The target is a DUF3885 domain-containing protein from Bacillales.

Target sequence: MKFQFIDTYYEGHKLVPDFYHNWYQALHIESPFDSTNALTYQIIKEVQSLLFESEDELFIVANSYPSFKNKTTYPNIFKRYMKSPKKKHEVQLANFEWLFDDDVIKVQQIVWSCKVSEIKLSLLLKALANKDFPKLRPQLNRKNSMFAPDVFIINQRTKCIVHVYDDRGIEIMNVDKKYNLLIKTHLVTR

Starting minibinder sequence: SERISFAQFADLLVEELNKSGLDDEEKLVEIIFRAISLYESGIIRNEESLKEEFRKIFEEVMNQ

All structures and binding effects described here are computed estimates, and only experiments could confirm them.

The first variant mutates E to R at position 40, in the binder's second helix, and is expected to bind about as well as the starting design. The glutamate only grazes target H186, whereas the longer arginine hydrogen-bonds to target H186 and T189, including their backbones. These bonds bring no evident gain, perhaps because exposed polar groups already bond well with water. The starting design remains the baseline.

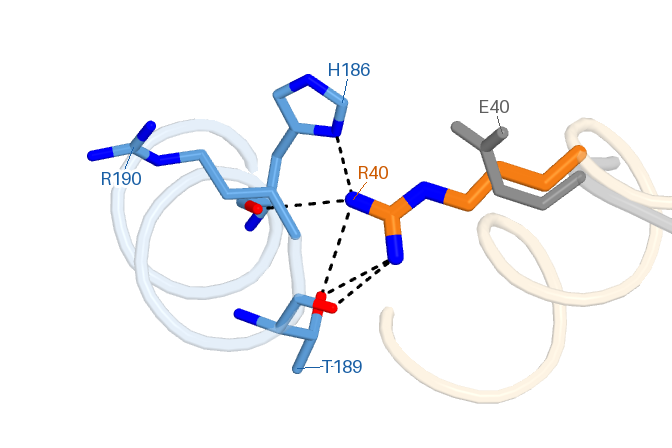
E to R at position 40 beside target H186, T189 and R190, with the old side chain gray, the new one orange and target residues blue. The close-ups each come from a single predicted structure, whose polar contacts are dashed; the text counts only contacts that most of the models share.

Combining L to F at position 28 with F to M at position 33 gives what is expected to be a weaker binder. Both second-helix positions keep their target partners, K178 and L181 for the first and T185 and T189 for the second, but binder I36 loses contact with target T185. The new shapes may disturb how the helix sits, and neither is kept.

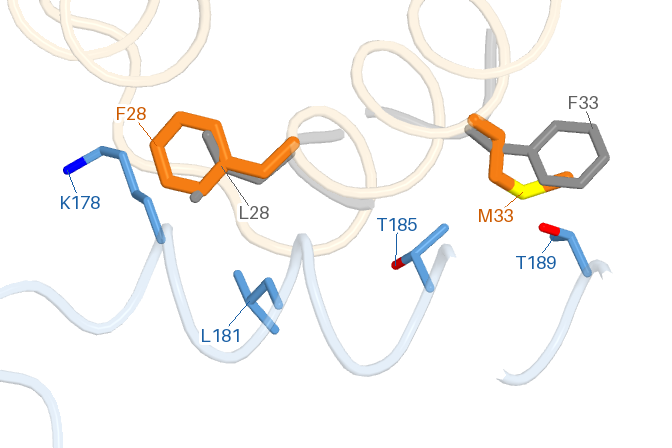
L to F at position 28 and F to M at position 33, with target K178, L181, T185 and T189.

With L to M at position 17 and E to R at position 40, the design is expected to be a stronger binder. R40 makes the same hydrogen bonds as before, and M17, in the first helix, lies against target K178 as leucine did. Since R40 alone changed little, the gain seems to need methionine, whose flexible chain may fit the lysine's hydrocarbon stem better. Both mutations enter the baseline.

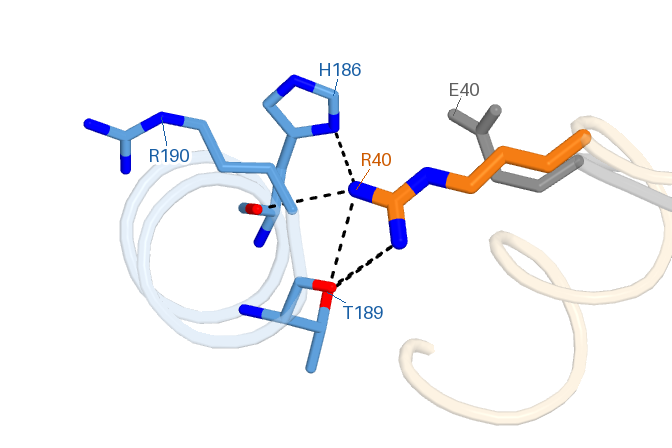
E to R at position 40, with target H186, T189 and R190.

A weaker binder is expected from D to E at position 23 together with F to I at position 33. In the loop between the helices, E23 keeps the salt bridge to target K177 and adds one to K178, while I33 touches target T185 as well as T189. Elsewhere, however, binder N18 loses its packing against K178, I36 its contact with T185, and R40 its bond to the backbone of target H186. These losses may outweigh the additions, and the baseline stands.

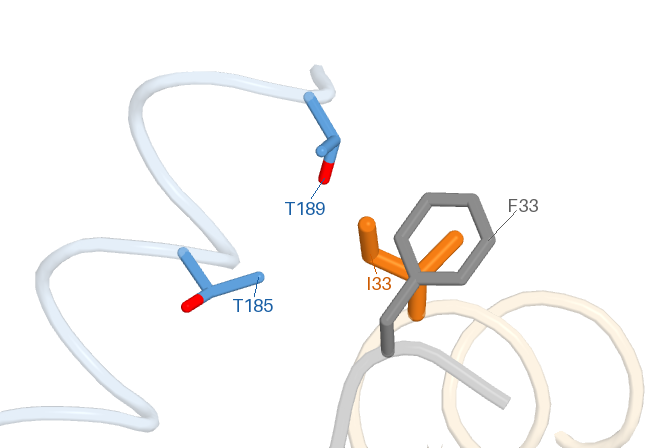
F to I at position 33, with target T185 and T189.

The mutation F to L at position 6 is expected to make a stronger binder. Near the start of the first helix, phenylalanine rests against target L50, L182 and H186; leucine gives up L182 and gains S49. The smaller side chain may settle more easily into this partly polar site, and it is carried forward.

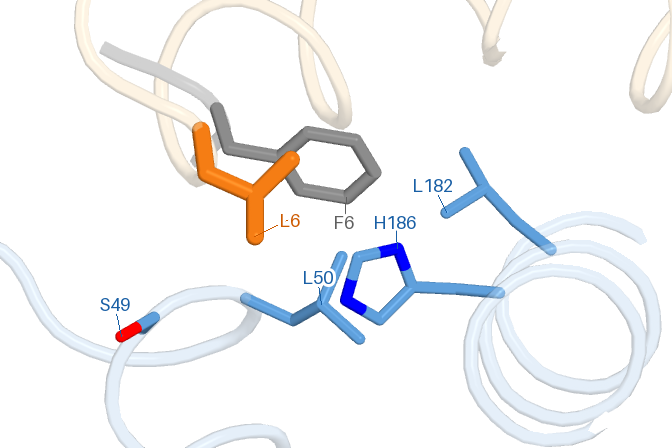
F to L at position 6, with target S49, L50, L182 and H186.

After I to V at position 36, the design is expected to be a much weaker binder. Isoleucine in the second helix sits against target T185 and H186, but valine, one carbon shorter, only brushes H186 and T189. Binder R40 also loses its packing against T189. The position appears to need enough reach to fill the space between the chains, so isoleucine stays.

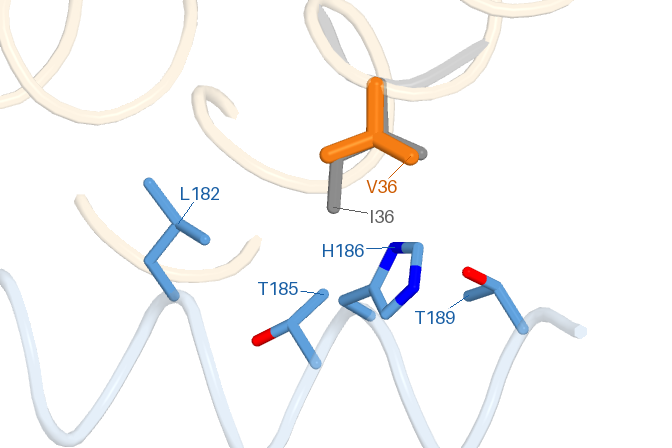
I to V at position 36, with target L182, T185, H186 and T189.

Pairing L to Q at position 13 with D to S at position 23 is expected to yield a much weaker binder. In the baseline, L13 contacts target L182 and D23 forms a salt bridge with target K177. The variant cannot be placed reliably on the target, so its contacts are unknown. Losing either a hydrophobic side chain or a charge pair could be responsible, and both mutations are dropped.

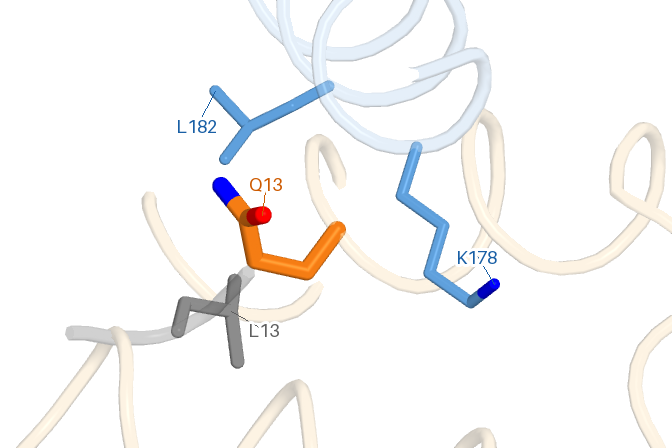
L to Q at position 13, with the variant laid onto the earlier pose beside target K178 and L182.

The variant carrying F to Y at position 33 and I to L at position 36 is expected to be a stronger binder. Y33 still meets target T189, and L36 still meets T185 and H186, while binder L13 eases away from target L182. The contacts do not explain the gain, although leucine retains isoleucine's size and generally suits a helix better. The pair joins the baseline, with the credit undivided.

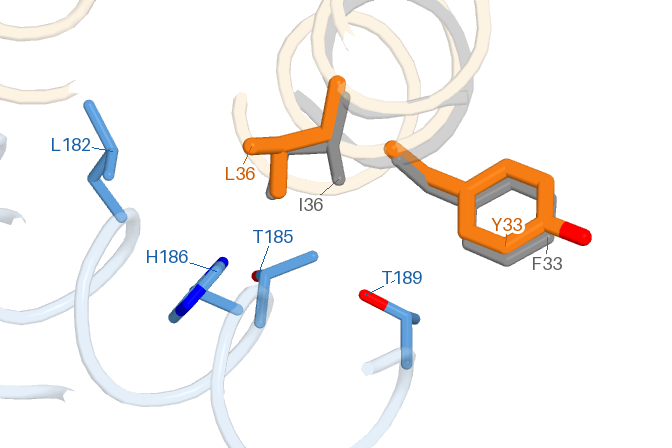
I to L at position 36 and F to Y at position 33, with target L182, T185, H186 and T189.

Changing Q to E at position 8 and Y to I at position 33 is expected to produce a weaker binder. Q8, in the first helix, lies against target E53; E8 makes a backbone hydrogen bond to it but brings like charges together. I33 barely reaches target T185 and T189, where tyrosine rested against T189. Repulsion and looser packing could each contribute, despite renewed contact between binder L13 and target L182. Neither mutation is retained.

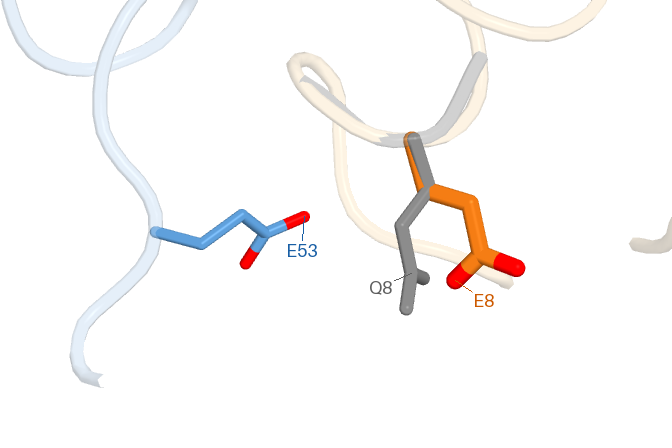
Q to E at position 8, with target E53.

For D to K at position 11, the expectation is a binder of about the same strength. This first-helix aspartate forms a salt bridge with target R157 and a hydrogen bond with Y179, but also sits near the negative E53. Lysine makes only faint contact with R157 and Y179. Relief of the repulsion may offset the lost bonds, and the baseline keeps D11.

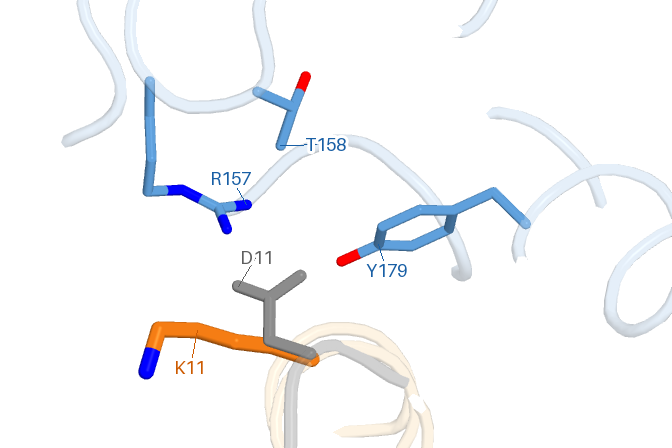
D to K at position 11, with target R157, T158 and Y179.

N to D at position 18, made with R to Y at position 40, leaves an expected weaker binder. N18, late in the first helix, hydrogen-bonds to target D176 and K178; aspartate forms a salt bridge with K178 but puts a negative charge beside D176. Y40 bonds to target H186 and touches R190, yet loses arginine's backbone bonds and its hold on T189. Either change could be costly, and both are discarded.

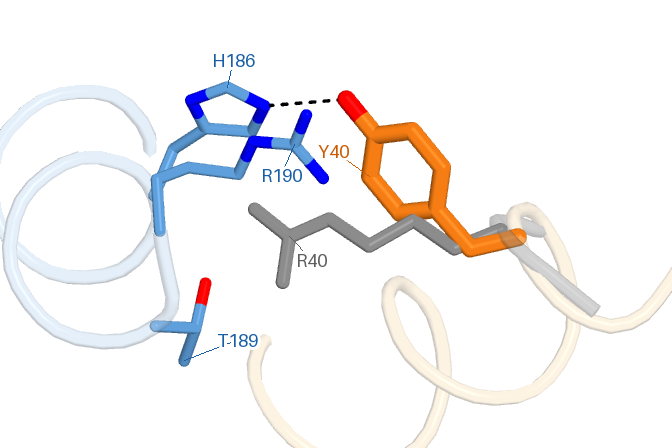
R to Y at position 40, with target H186, T189 and R190.

A much weaker binder is expected when A to I at position 7 accompanies E to Q at position 25. A7 touches target E53 and shares a backbone hydrogen bond with S49. Isoleucine contacts target L50, L51, F52, E53 and R157 but loses that bond, and binder L6 and Q8 part from S49 and E53, respectively. Q25, in the second helix, keeps its contact with target L181. The added bulk at position 7 plausibly pries the first helix from its seat. The baseline is unchanged.

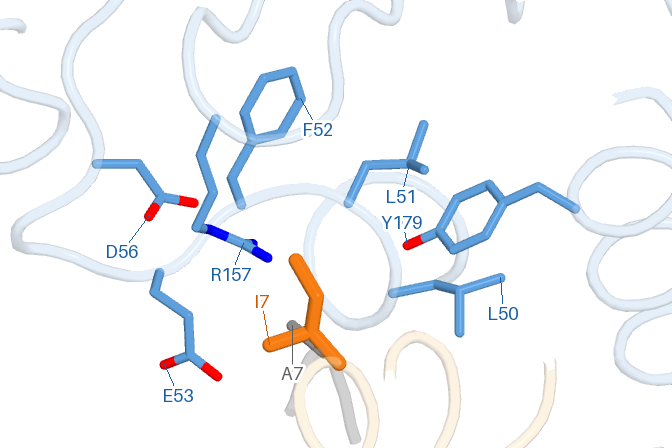
A to I at position 7, with target L50, L51, F52, E53, D56, R157 and Y179.

Introducing L to E at position 6 and L to F at position 28 is expected to leave binding strength roughly unchanged. E6 gives up target L50 but hydrogen-bonds to S49 and H186, while binder R40 loses a bond to H186. F28 keeps leucine's partners, target K178 and L181. Polar bonds may substitute for packing at position 6, though the two mutations could also cancel. Both leucines stay.

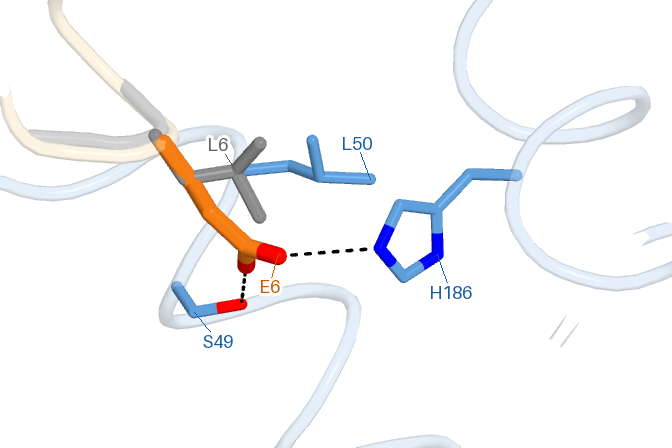
L to E at position 6, with target S49, L50 and H186.

The combination of L to F at position 6 and Q to N at position 8 is expected to be a much weaker binder. F6 touches the same target residues as leucine, S49, L50 and H186, while the shorter N8 trades packing against target E53 for a backbone hydrogen bond. The result agrees with the earlier preference for leucine over phenylalanine, but N8 may share the cost. Neither is adopted.

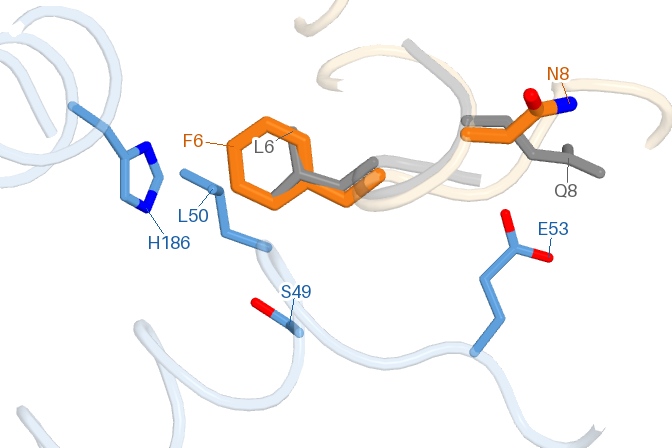
L to F at position 6 and Q to N at position 8, with target S49, L50, E53 and H186.

With L to K at position 13 and N to H at position 18, a much weaker binder is expected. L13 had lightly touched target L182, and N18 had bonded to D176 and K178. The binder now takes a different pose, with K13 forming a salt bridge to target D101 and H18 resting on F68. These contacts suggest that the original fit has been lost, and the mutations are not kept.

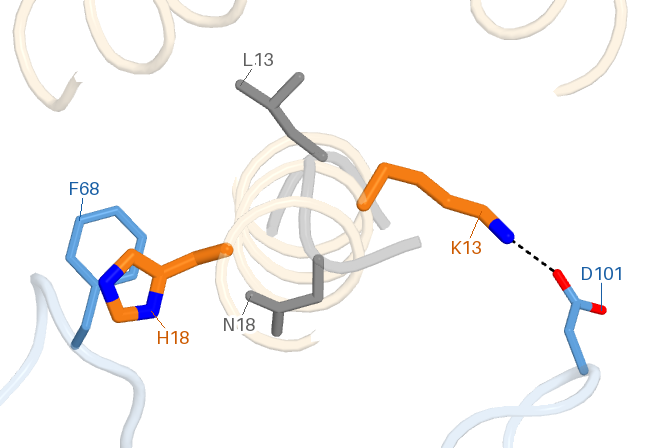
N to H at position 18 and L to K at position 13, with the old binder laid onto the new pose beside target F68 and D101.

The best design overall therefore carries L6, M17, Y33, L36 and R40. It has a confidently modelled interface and is expected to be a much stronger binder than the starting design.

Final sequence: SERISLAQFADLLVEEMNKSGLDDEEKLVEIIYRALSLYRSGIIRNEESLKEEFRKIFEEVMNQ

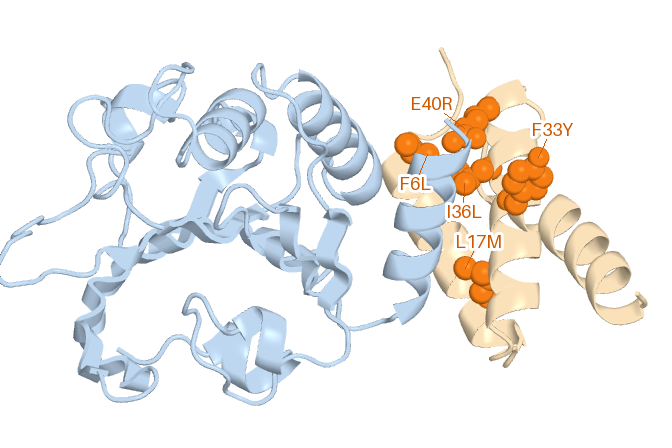
The final complex, with the target pale blue, the binder pale orange and side chains that differ from the start as orange spheres.

The predictions favor a binder that lays mostly hydrophobic side chains along the target helix running through K178, L181, L182, T185, H186 and T189. Binder A10, V14, M17, L28, V29 and I32 cover its earlier part. Further along, position 36 needs the reach of leucine or isoleucine, and position 33 fares best in designs with an aromatic ring. Near target S49 and E53, the favored arrangement is leucine over phenylalanine at position 6, a small residue at 7 and glutamine at 8. Among the polar contacts, it retains neutral N18 between target D176 and K178, and D23 opposite K177, whereas the bonds of D11 and R40 show no clear benefit alone.

The clearest change to avoid is shortening position 36 to valine. Paired mutations also caution against bulk at position 7, polar residues at 13, and negative charges at 8 or 18, beside target E53 and D176. On this surface, the predictions reward a close fit that preserves neighboring contacts more than they reward added hydrogen bonds or salt bridges.